# Nanobody design against an archaeal McjB C-terminal domain protein

The target was an archaeal microcin J25-processing protein McjB C-terminal domain-containing protein, possibly a single domain of it.

Target sequence: MPKGDCYKANGRIVMKKMSASDAKNWILCHGVGILQTDGKPFGHAWVENGSRCIDKSNDQDINLPKKLYYQLGNFPVKGYKIYKYTPEQTGLAMVRNKHWGPWDLKPPR

Starting nanobody, numbered sequentially along the chain: QVQLVETGGGLVQPGGSLRLSCTASGFPLSGISTTWYRQAPGKQRELVAVIEADDSETNYTDSVRGRFTISRDNTKNMVYLQMNSLKPEDTAVYYCNVGLGRSWGQGTQVTVSS

Here is the predicted structure of the unmutated complex.
Amino acid sequence: MPKGDCYKANGRIVMKKMSASDAKNWILCHGVGILQTDGKPFGHAWVENGSRCIDKSNDQDINLPKKLYYQLGNFPVKGYKIYKYTPEQTGLAMVRNKHWGPWDLKPPR
Amino acid sequence: QVQLVETGGGLVQPGGSLRLSCTASGFPLSGISTTWYRQAPGKQRELVAVIEADDSETNYTDSVRGRFTISRDNTKNMVYLQMNSLKPEDTAVYYCNVGLGRSWGQGTQVTVSS
Repeated sequence: MPKGDCYKANGRIVMKKMSASDAKNWILCHGVGILQTDGKPFGHAWVENGSRCIDKSNDQDINLPKKLYYQLGNFPVKGYKIYKYTPEQTGLAMVRNKHWGPWDLKPPR
Repeated sequence: QVQLVETGGGLVQPGGSLRLSCTASGFPLSGISTTWYRQAPGKQRELVAVIEADDSETNYTDSVRGRFTISRDNTKNMVYLQMNSLKPEDTAVYYCNVGLGRSWGQGTQVTVSS
């Protein structure tokens, strides 16, 4: 089972943008970061809109410049790709997979 | 074992000041990005301030910029949030966390009321 509410919480943000005039500016990201407390890799999801990252997982409301957000999660991690999805691609992935993710990402256990 | 404890909250009048403290146990805060959040009733925890691992870089949400200052004392393994010119809109439970975090502590209540 995919871990946690980060995939659902952030996937829902992007799905709400499906019909927006700026839909292509809303990008769902799946990637691997490094936890700062113990150095362990973790799978995660967030949203990019222009130069900003949005993350509503774990009962949070984060809206930060991309550079700072990437520093918080230690993104990217060598050996792990960040997978990006437009709202349309997110919708197609939901229909195909029947869950909020991860889809292409193979996160660490 | 790994724990963050928030202290320093209280009741204050508009225009007043408070200093919140985040004390870490079980791991050092040096070399780790630390973040303050706040949560008003019925809302998610909103990010308020970040201090980067190297102390030279800070960032703030727009509503507190110029009024709040985040700082770190590595010798005490603590991070602070100095809150000046407090407004009723700042009323919330304040939490600290590290990086993107995993779990939340109890937080510390800040109430700004006349």

All structures and binding outcomes here come from prediction, not from experiment.

## CDR contacts around target Q36 and the helix

The first step paired I32V in CDR1 with G99A in CDR3, and predicted affinity decreased sharply. Binder I32 had rested against target Q36, while G99 had grazed target Q36 and L72. The variant could not be placed reliably, leaving the effect of such small changes unexplained.

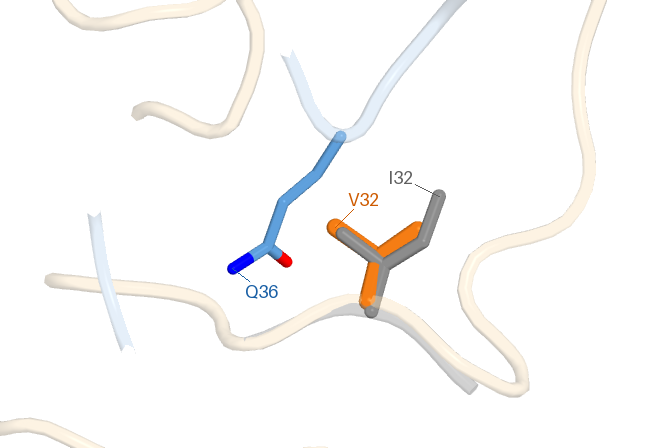
I32V beside target Q36, overlaid on the parent's pose, with the old side chain gray, the new one orange and target residues blue. The close-ups each come from a single predicted structure, whose polar contacts are dashed; a bond that most other predictions lack is treated as absent in the text.

S33G in CDR1 with V50R in CDR2 was strongly disfavored by the calculation. The backbone of binder S33 had hydrogen-bonded to target Q36, and V50 had lain at the edge of target L64, L68 and L72. No dependable complex emerged. Arginine may suit those leucines poorly, though glycine could also have loosened CDR1.

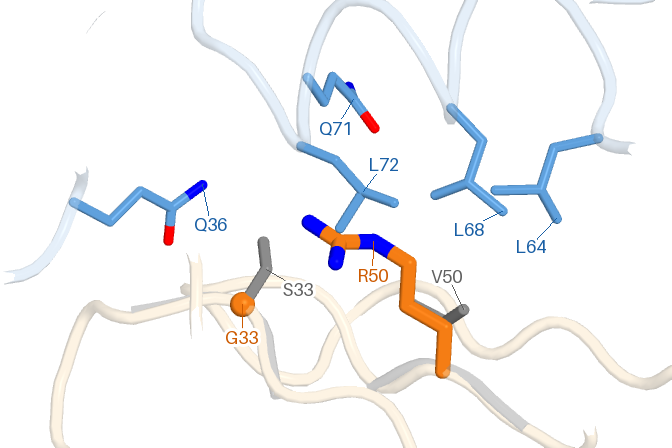
S33G and V50R overlaid on the parent's pose, with target Q36, L64, L68, Q71 and L72.

With S33D, G99A and G101E together, the modelled interface improved. Binder D33 kept the backbone bond, added hydrogen bonds to target Q36 and Q71, and lay against target L72. In CDR3, A99 settled onto target Q36, and E101 hydrogen-bonded to target T37, whereas glycine had only brushed target N58. Packing of binder I32 on target Q36 and binder E52 on target Q71 was lost. The new polar contacts plausibly outweighed this, and the variant became the parent.

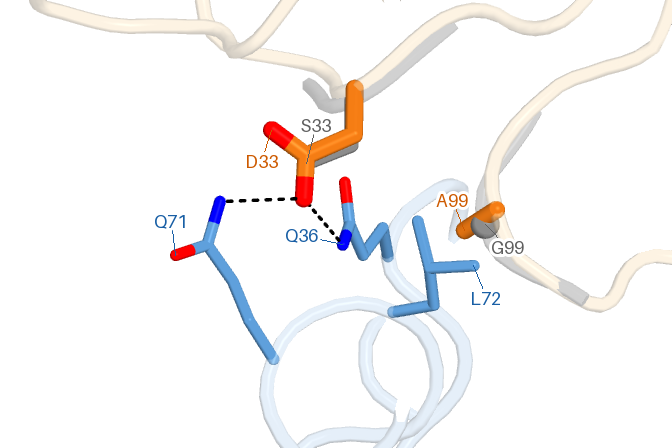
S33D and G99A with target Q36, Q71 and L72.

S56G in CDR2 gave a poorer predicted binder. Neither residue touched the target consistently, although binder E101 lost its packing against target T37. Local contacts do not explain the result.

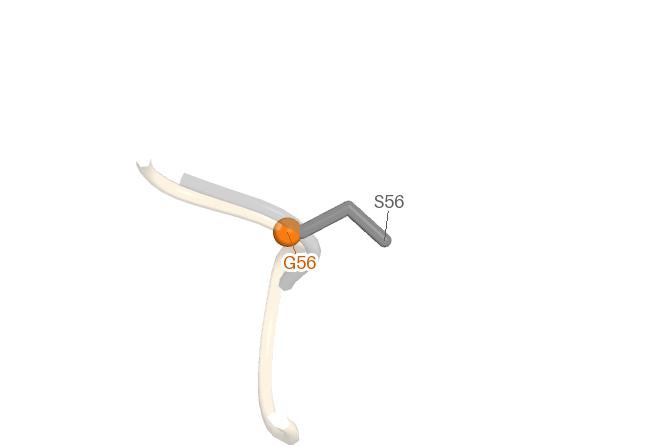
S56G, with no target residue near enough to draw.

Combining F27L in CDR1 with V50A made the modelled interface deteriorate badly. In the parent, F27 had leaned on target T37 and V50 on target L68. Both substitutions removed hydrophobic bulk, which may be why no reliable binding mode was found.

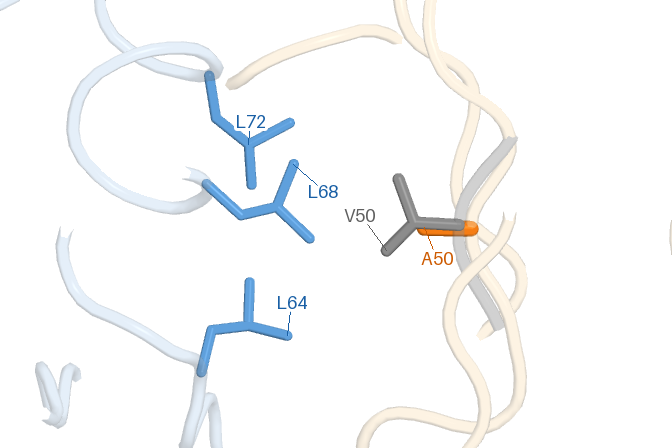
V50A overlaid on the parent's pose, near target L64, L68 and L72.

The next step made D33T, N59L and L100T, and predicted affinity fell steeply. Binder L100 had occupied a largely hydrophobic pocket formed by target F42, Y69, L72, G73 and F75, and N59 in CDR2 had touched target L68. The variant's placement was uncertain. Threonine might underfill the pocket or fail to replace the hydrogen bonds of binder D33, but the effects were not separable.

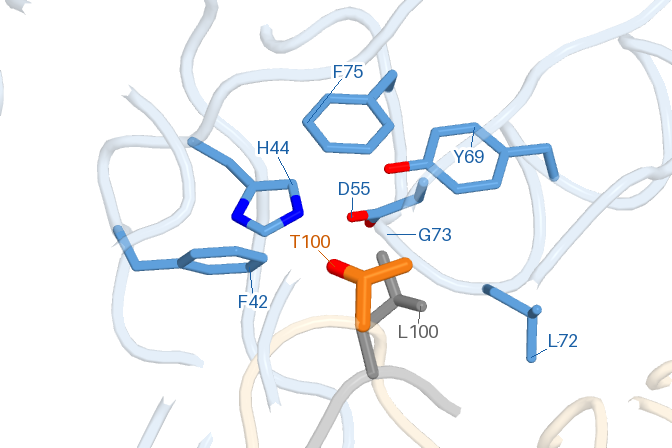
L100T among target F42, H44, Y69, L72, G73 and F75.

V50N alone produced a much poorer predicted binder. Valine had contacted target L68, and with asparagine the complex could not be modelled confidently. Together with the arginine and alanine variants, this suggests that the leucine-rich surface prefers a nonpolar partner of about valine's size.

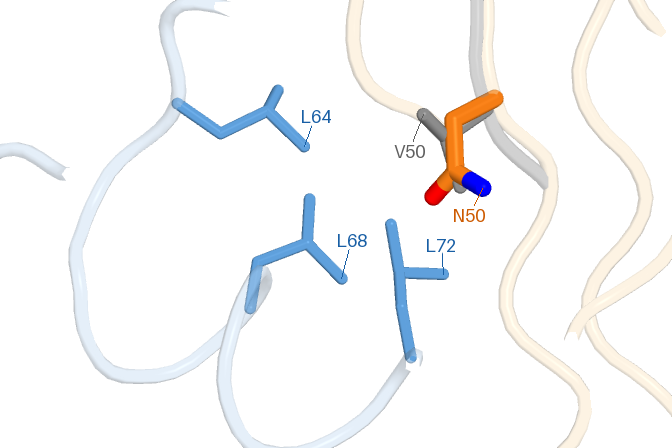
V50N overlaid on the parent's pose, facing target L64, L68 and L72.

The reversion D33S was heavily disfavored by the calculation. Serine retained the backbone bond to target Q36 but lost the additional hydrogen bonds to target Q36 and Q71 and the surrounding packing. Binder V50 also came away from target L68. This isolated the value of D33 in the parent, probably because its carboxylate can bridge the glutamine amides where serine is too short.

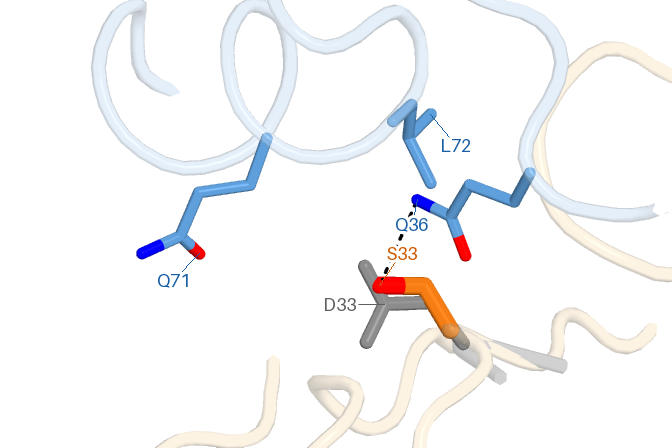
D33S with target Q36, Q71 and L72.

## The loop at target T37 and the hydrophobic pocket

E101W with R102T, both in CDR3, greatly decreased predicted affinity. Binder E101 had hydrogen-bonded to target T37, while R102 had lain against target N58 and bonded to it through the backbone. No trustworthy pose remained. Losing the carboxylate or adding a bulky ring might have been responsible, as might shortening residue 102.

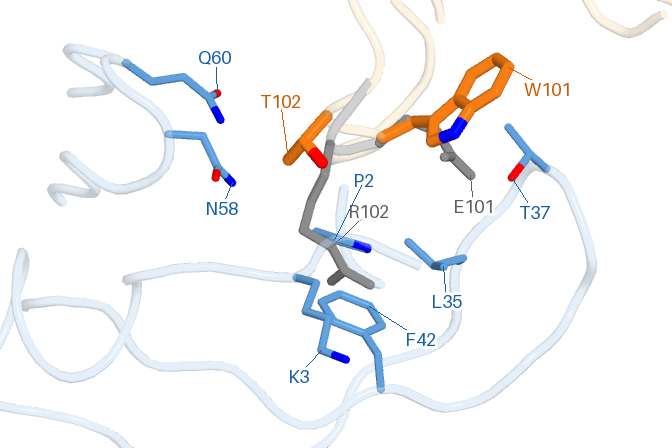
E101W and R102T near target K3, L35, T37, F42 and N58.

F27A, D33E and L100F together made a far poorer predicted binder. A27 lost contact with target T37, E33 reproduced the aspartate's contacts, and F100 stayed in the pocket while also reaching target H44. In the framework, binder Q44 and L47 lost hydrogen bonds to the backbones of target K56 and D61, respectively, and R45 stopped packing against target Q60. The larger ring may have shifted the whole nanobody, although its effect was not isolated.

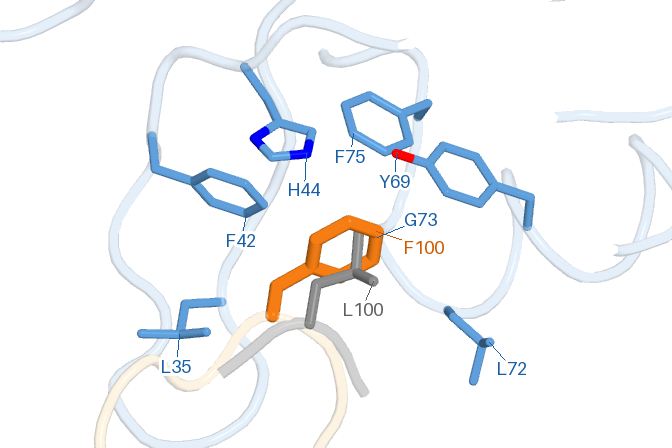
L100F among target L35, F42, H44, Y69, L72, G73 and F75.

When F27E was paired with L100R, the modelled interface deteriorated severely. Charged side chains replaced the hydrophobic ones that had met target T37 and the pocket, and the nanobody had no well-defined placement. The cost of burying arginine among nonpolar residues is one likely contributor.

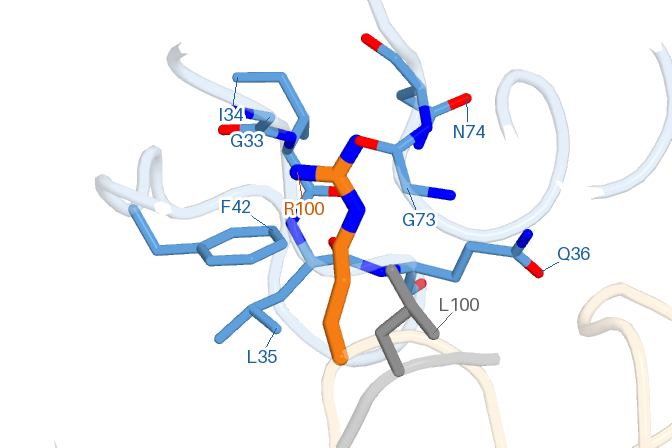
L100R overlaid on the parent's pose, near target L35, Q36, F42 and G73.

The calculation strongly disfavored the combination of I32V, A99G and R102N. In the parent, these positions had contacted target T37, Q36 and N58, respectively. Each side chain became smaller, but without a reliable model the loss could not be traced to any of them.

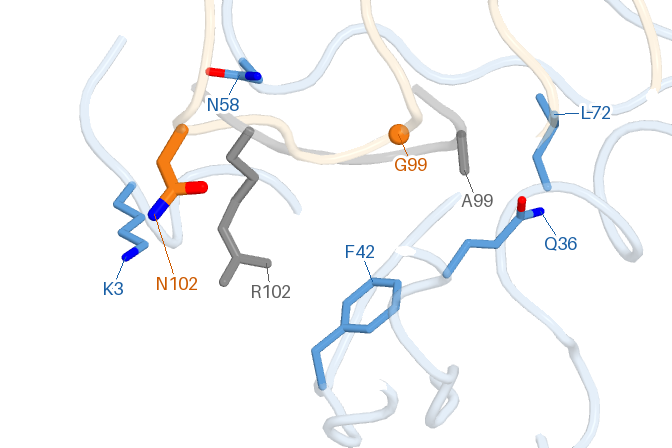
R102N and A99G overlaid on the parent's pose, with target K3, Q36, F42, N58 and L72.

I32V was then made alone, and predicted affinity increased sharply. Valine rested against target Q36, where isoleucine had been touching target T37, and binder Q44 gained packing with target K56. The shorter branch may have let CDR1 seat more comfortably. The earlier losses involving I32V therefore appear to have depended on the accompanying substitutions or the background. This variant became the parent.

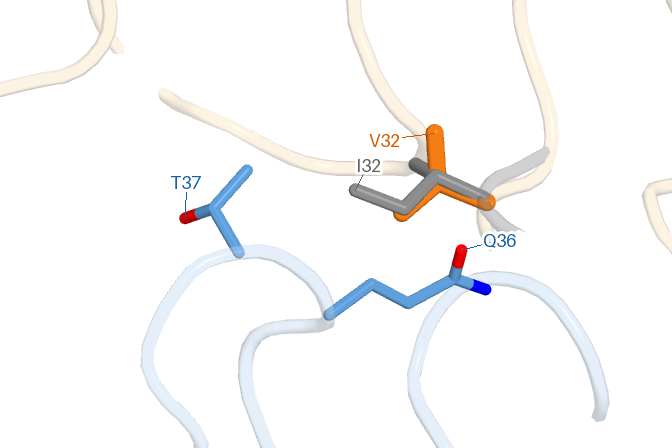
I32V with target Q36 and T37.

L100M yielded a poorer predicted binder. Methionine touched the same pocket residues as leucine, while binder R102 lost a hydrogen bond to the backbone of target G43. Branched leucine may hold CDR3 in place better than flexible methionine, though the pocket contacts themselves offer no explanation.

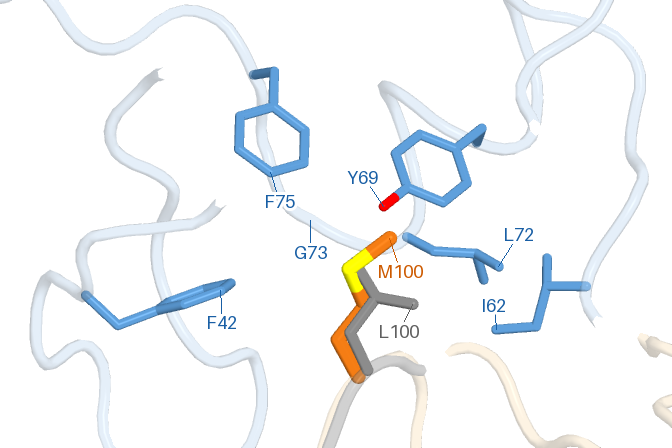
L100M among target F42, I62, Y69, L72, G73 and F75.

## The helix face and the edge at target N58

L29F in CDR1 with E52I in CDR2 was favored by the calculation. Binder residue 29 made no persistent target contact in either form. E52 had touched target L68 and hydrogen-bonded to target Q71; isoleucine packed against both, and binder N59 gained contact with target L64. A nonpolar side chain plausibly suits this helix face, but an indirect contribution from F29 cannot be excluded. Both substitutions were carried forward.

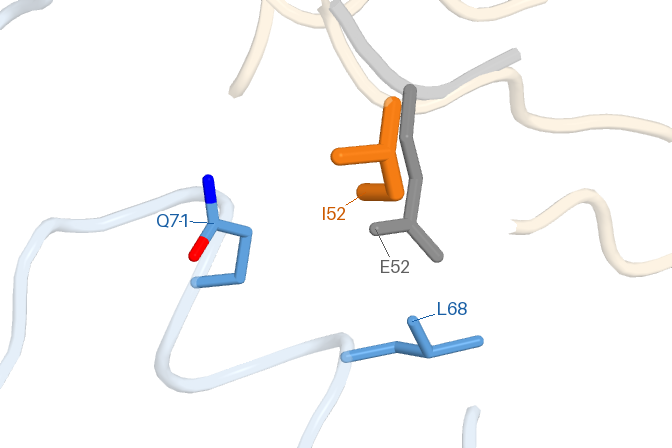
E52I with target L68 and Q71.

Predicted affinity decreased with D33F. Phenylalanine kept the backbone bond to target Q36 and lay against target Q36, Q71 and L72, but could not make the aspartate's side-chain hydrogen bonds. Binder I52, A99 and L100 lost contact with target L68, L72 and F42, respectively, suggesting that the ring also displaced its neighbors.

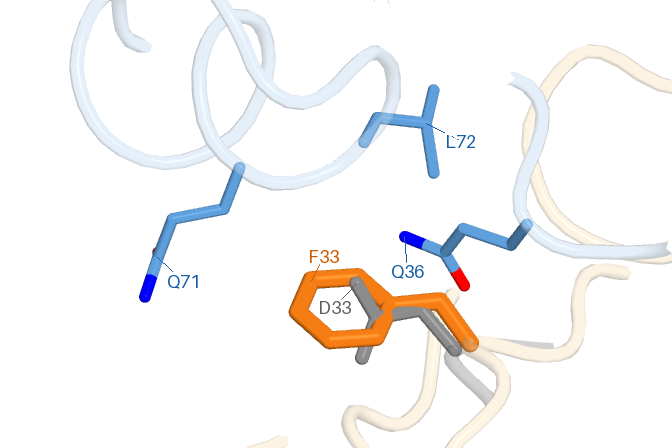
D33F with target Q36, Q71 and L72.

T35Y in CDR1 caused a large deterioration of the modelled interface. Threonine had only skimmed target L72, and the tyrosine variant gave no convincing complex. There was probably too little room for an aromatic ring.

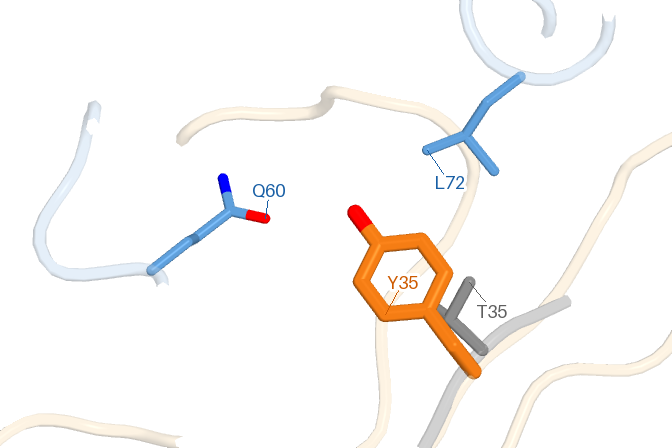
T35Y near target Q60 and L72.

R102K was disfavored by the calculation. Lysine preserved the positive charge and the backbone bond to target N58, yet binder L100 lost contact with target F42. Arginine may help position CDR3 in a way that charge alone does not.

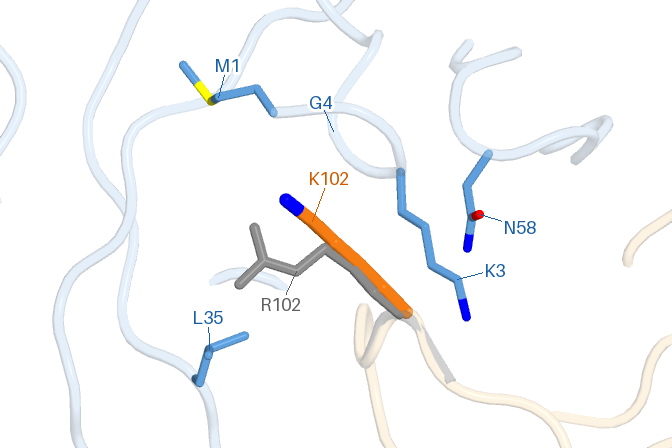
R102K with target M1, K3, G4, L35 and N58.

D33W gave a much poorer predicted binder. Tryptophan kept the backbone bond and extended its packing to target L68, but gave up the side-chain hydrogen bonds to target Q36 and Q71. Binder I52, A99 and L100 came away from target L68, L72 and G73, respectively. As with phenylalanine, added bulk seemed to come at the expense of neighboring contacts.

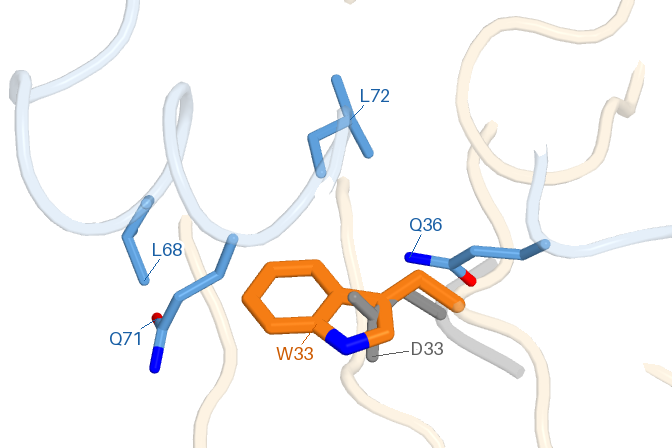
D33W with target Q36, L68, Q71 and L72.

## The interface as a whole

The best design carried L29F, I32V, S33D, E52I, G99A and G101E, and was a far better predicted binder than the starting nanobody.

Final sequence: QVQLVETGGGLVQPGGSLRLSCTASGFPFSGVDTTWYRQAPGKQRELVAVIIADDSETNYTDSVRGRFTISRDNTKNMVYLQMNSLKPEDTAVYYCNVALERSWGQGTQVTVSS

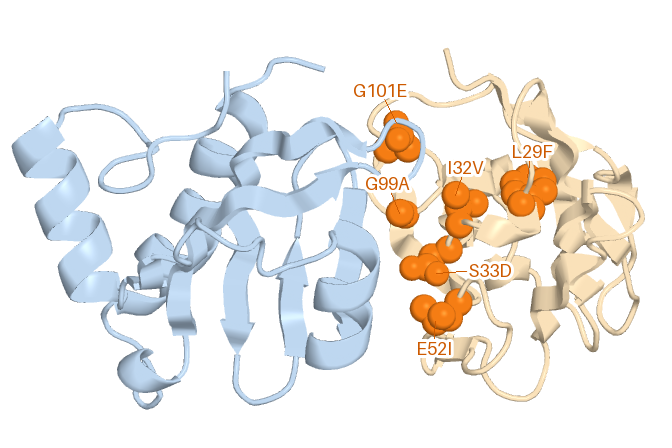
The final complex, with the target pale blue, the binder pale orange and side chains that differ from the start as orange spheres.

The predictions favor a binder that bridges target Q36 and Q71 with aspartate at position 33 and fills the pocket around target F42, Y69 and F75 with leucine at 100. They favor compact V32 against target Q36, nonpolar V50 near the helix leucines, and arginine at 102 beside target N58. Small A99 at target Q36, hydrogen-bonding E101 at target T37 and hydrophobic I52 on the helix also belong to the favored design, although each arrived with other substitutions.

The modelled interface also rests on binder framework residues Y37, Q39, Q44, R45 and L47, which engage the target from K56 to L64 through backbone pairing, side-chain hydrogen bonds, packing and a salt bridge to target D59. These were never varied.

The calculations argue against serine or aromatic rings at binder position 33, a large ring at 35, a polar residue at 50 and glycine at 56. Even conservative replacements of binder L100 and R102 lowered predicted affinity.